Interviewer: How does an antibody grip helices where exposed hydrophobic side chains lie among charged ones? Our target is an FCD domain-containing protein from Paraburkholderia.

Target sequence: MERLFLTRSRAIEKIMVRRRVVSDALDDRHATDTDALRAELAELERMLLDVRAGRANEFVIHESVAQHCFVMPD

Starting antibody Fv: VH: EVQLVQSGAEVKKPGASVKVSCKASGYTFTDHAMHWVRQAPGQGLEWIGGIFVGSGNTFYRRKFQGRVTMTADTSTSTVYMELSSLRSEDTAVYYCARNLDFPWNFEYWGQGTLVTVSS VL: DVQVTQSPSSLSASVGDRVTITCRSSESLLEELLELLVSWYLHKPGKAPQLLIYEASNRASGVPDRFSGSGSGTDFTLTISSLQPEDFATYYCQQDNFLDATFGQGTKVEIK

This is the structural model for those sequences.
């Protein structure tokens, strides 16, 4: 598991980038496993809310390698 | 002092593309995202999308997905927005805008670029 | 999908009047967080928009204290406590839903 320490802005960027990848995969006319992609999309949107609101200061992004992200204090 | 300076007005025909530039100064260019917002005549403000200039990662409103491309040149501190397959309804003033430390609170704006699409 | 509706679309008022503009979001799932996501802008013809209020109630730098924002849930209000001649403009609320920034349709404030 990779560990990343990010500013709040960089954390938001990272979640948004993953969210874009998942959203594009759902819009692909050859898409499969759409239930799993929709579940991931909902989780990423919750992460965005929680990180922006200051309710969460850590999260995990699942790509080829799991990345455990920590939001540094302001 | 933060400044965003945009390229000049453009006149285009339907089906063409336009590329508008936004040169930033007065802050660390790579620390912030840059957004684009437009206003068509007689209409309200419409957000198009943005770019995290440090990484080049983009995020576009779904309506513009496939027609818009945003890029950044860190050596000149300039963001570009290219809109393709232009239609008459794309006639608008296009603004670049920089958010605060969190997305979509647009504190700084460029002067605007009028793009006119007409036959 | 998210709709941001301003009211009224236009109004006429005299210098010194108290002016109230409202903004309603159709997004109910974000209700407890919407105050973090709501901003207000002033826009005059030929000028770039100007941020007035962010996070529902915080005045941006240089904004006079006659401008205030409030609200909770899905309903938000911009108030101008004593209208000045320079406040003739169109006002926009904006909701950030993490995927899009959505502006209301605007409220044109005409002096007198």
């Amino acid at each position: 598991m990779e560990r990343l320490f990010l500013t709040r802005s960089r954390a938001i960027e990272k979640i948004m980038v993953r969210r874009r990848v998942v959203s594009d995969a759902l819009d692909d006319r050859h898409a499969t496993d759409t239930d799993a992609l929709r579940a991931e999309l909902a989780e990423l949107e919750r992460m965005l809310l929680d990180v922006r609101a200051g309710r969460a200061n850590e999260f995990v992004i699942h790509e080829s390698v799991a990345q455990h992200c920590f939001v540094m204090p302001d | 002092e933060v400044q965003l300076v945009q390229s000049g007005a453009e006149v285009k025909k339907p089906g063409a593309s336009v590329k508008v530039s936004c040169k930033a100064s007065g802050y660390t260019f790579t620390d912030h995202a840059m957004h684009w917002v437009r206003q068509a005549p007689g209409q309200g403000l419409e957000w198009i999308g943005g770019i995290f200039v440090g990484s080049g990662n983009t995020f576009y409103r779904r309506k513009f997905q496939g027609r818009v491309t945003m890029t950044a040149d860190t050596s000149t501190s300039t963001v570009y927005m290219e809109l393709s397959s232009l239609r008459s309804e794309d006639t608008a003033v296009y603004y670049c805008a920089r958010n605060l430390d969190f997305p979509w609170n647009f504190e700084y704006w460029g002067q605007g670029t009028l793009v006119t699409v007409s036959s | 999908d998210v709709q941001v509706t301003q009211s009224p679309s236009s109004l006429s008022a005299s210098v010194g009047d108290r002016v109230t503009i409202t903004c309603r979001s159709s997004e109910s799932l974000l209700e407890e967080l919407l105050e973090l996501l709501v901003s207000w802008y002033l826009h005059k013809p030929g000028k770039a928009p100007q941020l007035l209020i962010y996070e529902a109630s915080n005045r941006a730098s240089g904004v006079p204290d006659r401008f205030s924002g409030s609200g909770s849930g899905t309903d938000f209000t911009l108030t101008i406590s004593s209208l000045q001649p320079e406040d003739f403009a169109t006002y926009y609320c904006q909701q950030d839903n993490f995927l899009d920034a959505t502006f209301g349709q605007g409220t044109k404030v005409e002096i007198k």

Designer: It has to cover methionine and leucines while accommodating arginines and glutamates. Every structure and binding effect here is computed, not measured. Binder residues carry VH or VL, and numbering runs sequentially along each chain.

Interviewer: Suppose someone swaps in VH D31L+F52Y+F102Y. Is that an upgrade?

Designer: No, a large predicted downgrade. Originally, VH F52 rests against target E13 and M16, while the other two only graze the target. The mutant has no reliable pose, and no substitution can be singled out.

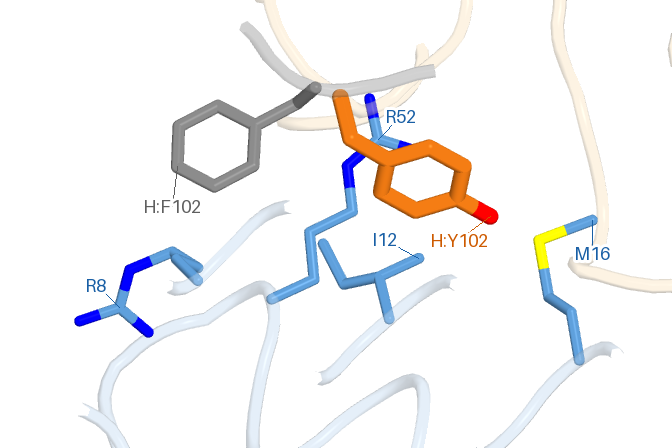
VH F102Y is overlaid on the earlier pose, old side chain gray and new orange, with target R8, I12, M16 and R52 blue. Dashes in these pictures mark polar contacts in a single prediction; the text follows the consensus of the predictions, so the two can differ.

Interviewer: Does VH F102Y + VL L30Y+E31P improve or worsen binding?

Designer: Neither; the prediction looks neutral. VH Y102 settles against target I12 and R52, and VL Y30 keeps target L49 while adding R46. VL position 31 makes no lasting contact either way. More contact brings no evident benefit.

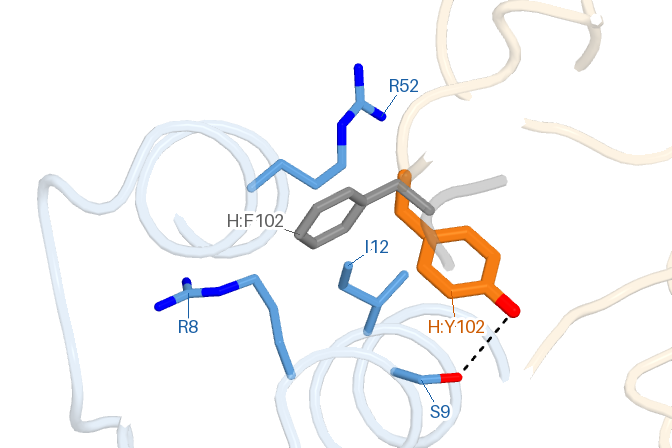
VH F102Y appears with target R8, S9, I12 and R52.

Interviewer: Is VL L36V, in CDR-L1, a gain or a loss?

Designer: Seemingly a wash, as modelled. A backbone hydrogen bond to target R52 and packing against A53 both disappear, suggesting they are dispensable.

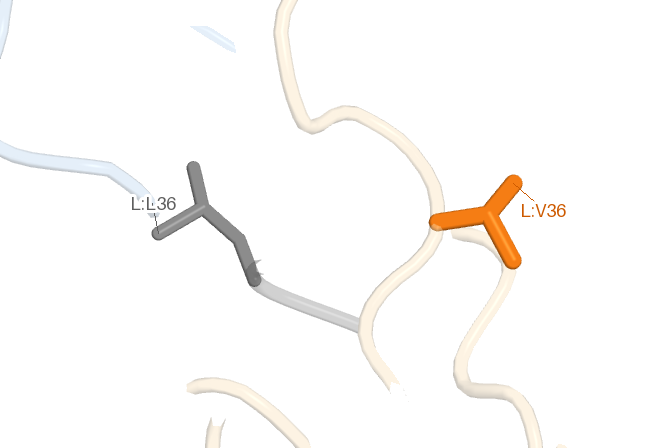
VL L36V is shown in the new pose, with no target residue close enough to draw.

Interviewer: Say whether VH W104F, in CDR-H3, hurts or helps.

Designer: Neither, by prediction. Tryptophan lies against target M16, whereas the smaller phenylalanine only brushes it, apparently at little cost.

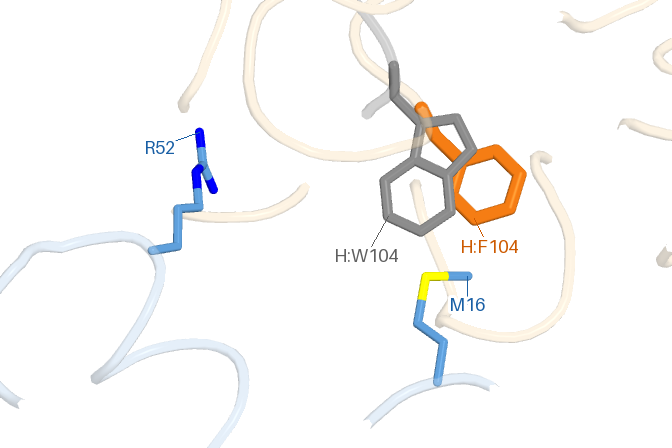
VH W104F appears with target M16 and R52.

Interviewer: How does binding shift, if at all, with VH S55R+F59Y + VL F98W?

Designer: Predicted binding shifts downward. Beforehand, VH S55 hydrogen-bonds to target E13, VH F59 covers target M16, and VL F98 meets target L48, L49 and R52. All three grow, so crowding is plausible, but there is no dependable pose to check.

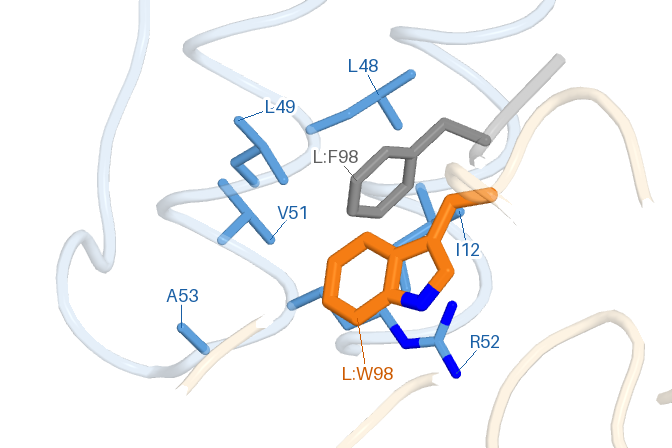
VL F98W is overlaid on the earlier pose near target L48, L49 and R52.

Interviewer: Would VH F52H+F59I + VL L36Y be an upgrade?

Designer: No, a computed downgrade. Both CDR-H2 phenylalanines touching target M16 are replaced, as is the VL leucine beside target A53. Poorer methionine coverage might contribute, though the mutant's placement is uncertain.

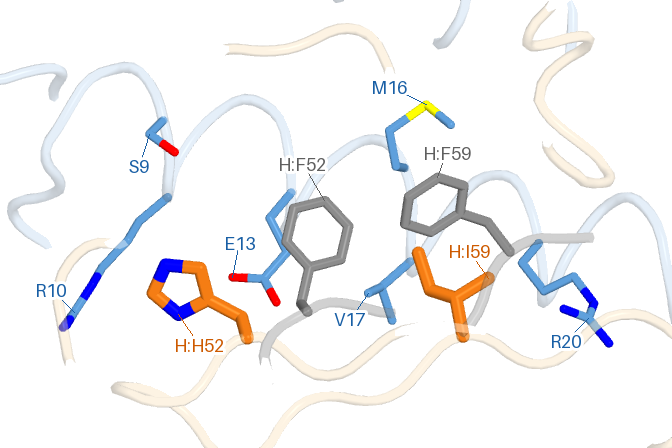
VH F52H+F59I appears with target E13, M16, V17 and R20.

Interviewer: Can you tell me whether VH W104Y improves or worsens binding?

Designer: Neither, in the prediction. Tyrosine preserves the packing against target M16, so this position seems to tolerate all three aromatics tried.

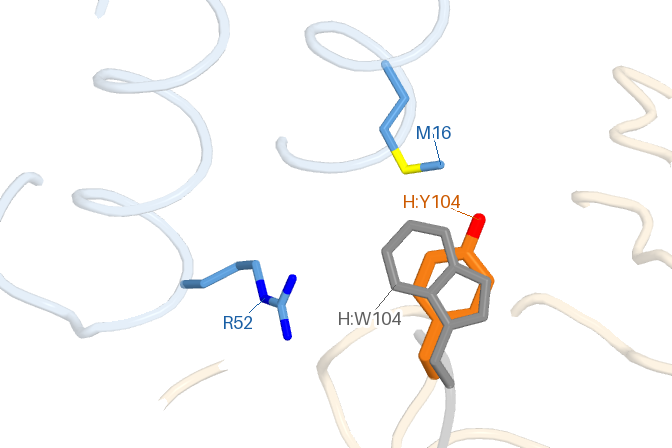
VH W104Y appears with target M16 and R52.

Interviewer: Is VH F52E a gain or a loss, in your view?

Designer: Seemingly neither, as computed. Packing against target E13 and M16 gives way to a salt bridge with target K14. The pose differs, however, so this doesn't show that glutamate suits the original site.

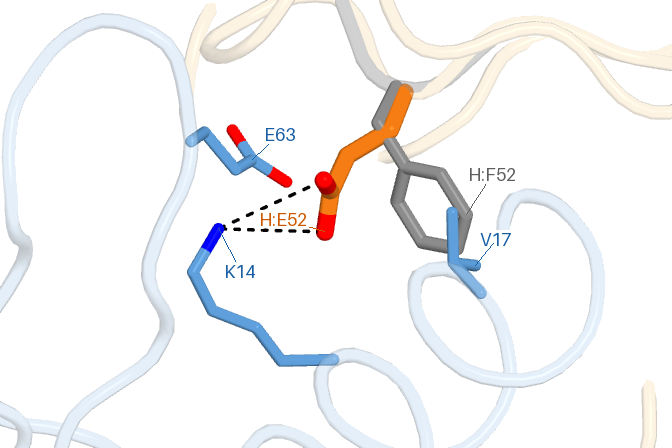
VH F52E is shown in the new pose with target K14, V17 and E63.

Interviewer: Say whether VH F52L hurts or helps.

Designer: It is predicted to hurt, and no convincing pose emerges. Leucine remains hydrophobic but lacks the flat ring, suggesting that shape matters against target E13 and M16.

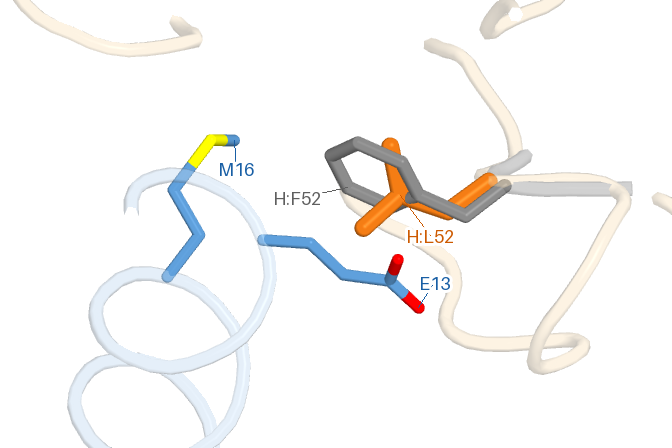
VH F52L is overlaid on the earlier pose beside target E13 and M16.

Interviewer: How does binding shift with VH D101F + VL L33N+D96E?

Designer: Modelled binding doesn't shift. VH F101 gains glancing contact with target R8 and D74, while VL N33 loses the leucine's packing against target L49 and R55. VL E96, still acidic, keeps the salt bridge to target R52.

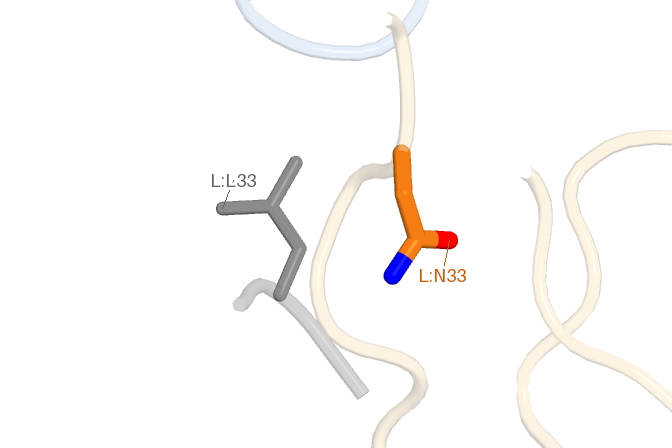
VL L33N is shown in the new pose, with no target residue near enough to draw.

Interviewer: Suppose someone swaps in VH N57G + VL L33F+D96T. An upgrade?

Designer: No, a predicted downgrade, without a trustworthy pose. Glycine removes a side chain at target E13 and V17, phenylalanine adds bulk near target L49, and threonine cannot form the salt bridge to target R52. Any could matter. The start remains the working design.

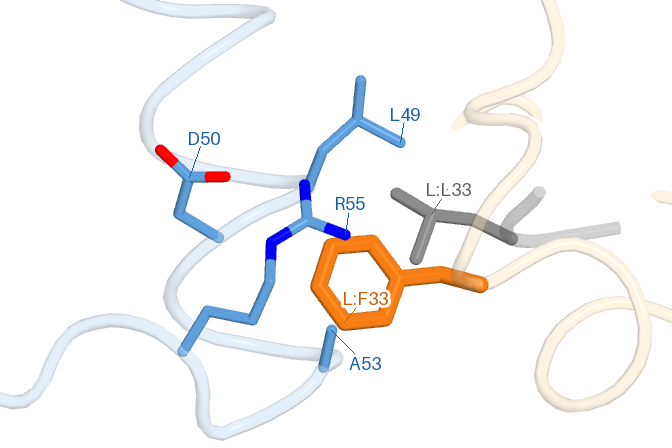
VL L33F is overlaid on the earlier pose near target L49, D50, A53 and R55.

Interviewer: Does VH F102R improve or worsen binding?

Designer: It improves predicted binding and joins the working design. The CDR-H3 phenylalanine only skims target R8, I12 and R52. Arginine lies along target R8, A53 and G54 and forms a salt bridge with D74, which plausibly outweighs R8's nearby positive charge. Meanwhile, VH D101 gains packing against target R8, S9 and I12, and VH W104 leaves target M16.

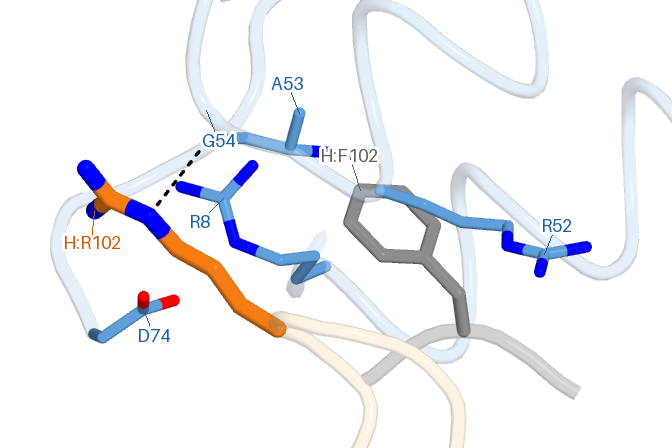
VH F102R is shown in the new pose with target R8, A53, G54 and D74.

Interviewer: On that background, is VH G54S+N57R + VL F98N a gain or a loss?

Designer: Seemingly a large loss, with no reliable pose predicted. In the working design, VH G54 grazes target R10, VH N57 hydrogen-bonds to target E13, and VL F98 nestles among target R19, E45, L48 and L49. A small polar asparagine probably covers those leucines poorly, but its effect isn't isolated.

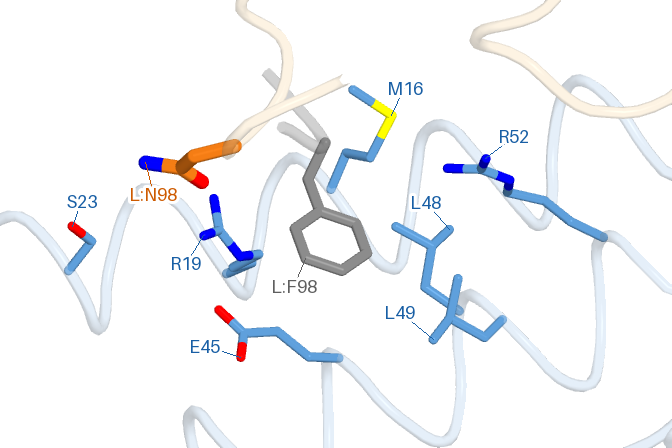
VL F98N is overlaid on the earlier pose near target R19, E45, L48 and L49.

Interviewer: Say whether VH F52Y alone hurts or helps.

Designer: It hurts predicted binding badly. The ring against target E13 gains only a hydroxyl, which may lack room or a hydrogen-bond partner; the pose is too uncertain to tell. It may also have harmed the first mutant.

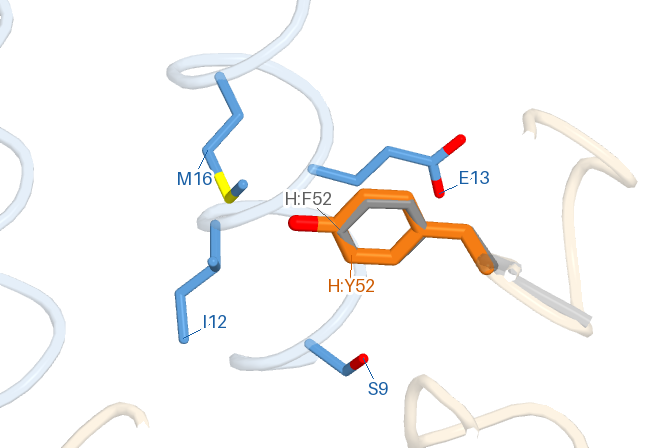
VH F52Y is overlaid on the earlier pose near target S9, I12, E13 and M16.

Interviewer: How does binding shift with VH F52R+N57H + VL E32D?

Designer: Sharply downward, by prediction. Two VH partners of target E13 change, and the VL acid paired with target R46 shortens. With no credible pose, their contributions remain unresolved.

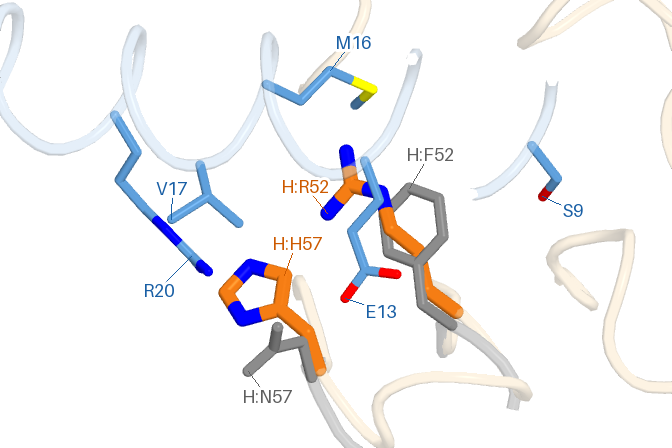
VH F52R+N57H is overlaid on the earlier pose near target E13, M16 and V17.

Interviewer: Would VH A33W+N57T + VL A101Y be an upgrade?

Designer: Yes, a large predicted upgrade, and all three enter the working design. In CDR-H1, alanine hardly reaches target S9, whereas tryptophan hydrogen-bonds to its backbone and leans on target E13. VH T57 keeps the hydrogen bond to that glutamate and adds packing. VL position 101 still makes no lasting target contact.

Elsewhere, VH F52 gains target S9 and R10, and VH F59 regains target M16, while VH D101 and R102 shed some packing. A closer fit around target S9 and E13 may explain the gain, but the credit belongs to the set.

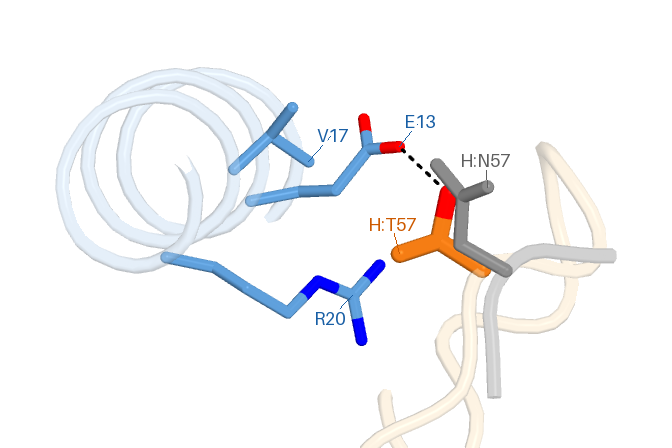
VH N57T appears with target E13, V17 and R20.

Interviewer: Does VH S55G improve or worsen binding?

Designer: Neither; it computes as neutral, so serine stays. Glycine loses the hydrogen bond to target E13. New packing, of VH R102 against target G54 and VL F98 against target M16, may compensate.

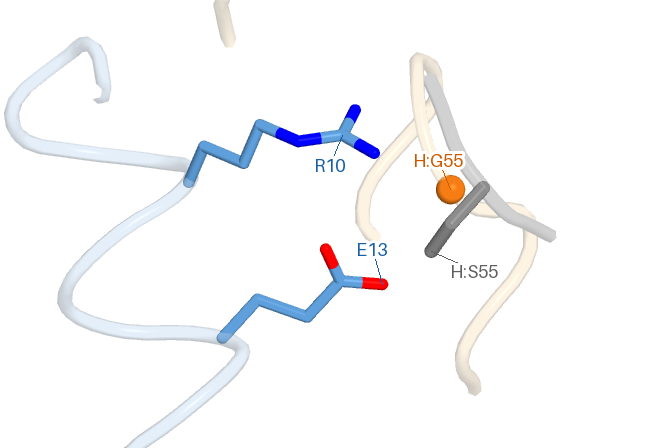
VH S55G appears with target R10 and E13.

Interviewer: Which design comes out best overall?

Designer: The one carrying VH A33W+N57T+F102R + VL A101Y. Its predicted binding is far better than the start's, with moderate confidence in the interface.

Final sequence: VH: EVQLVQSGAEVKKPGASVKVSCKASGYTFTDHWMHWVRQAPGQGLEWIGGIFVGSGTTFYRRKFQGRVTMTADTSTSTVYMELSSLRSEDTAVYYCARNLDRPWNFEYWGQGTLVTVSS VL: DVQVTQSPSSLSASVGDRVTITCRSSESLLEELLELLVSWYLHKPGKAPQLLIYEASNRASGVPDRFSGSGSGTDFTLTISSLQPEDFATYYCQQDNFLDYTFGQGTKVEIK

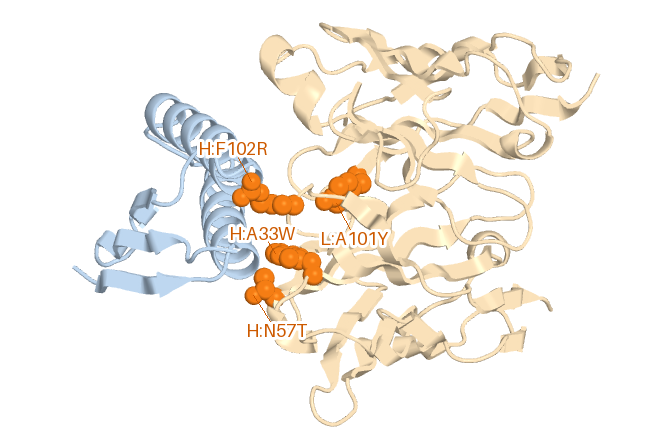
The final complex shows the target pale blue, the binder pale orange and the substituted side chains as orange spheres.

Interviewer: What does this target want from a binder?

Designer: The predictions favor aromatic packing and hydrogen bonds around target S9 and E13, supplied by tryptophan at VH 33, phenylalanine at VH 52 and a small polar residue at VH 57. They favor arginine at VH 102, within reach of target D74.

Less directly, they support keeping VH F59 on target M16, VL F98 on target L48 and L49, and an acid at VL 96 facing target R52. VH 104 and VL 36 look more forgiving.

Above all, they argue against tyrosine or leucine at VH 52, where even a conservative substitution costs predicted binding.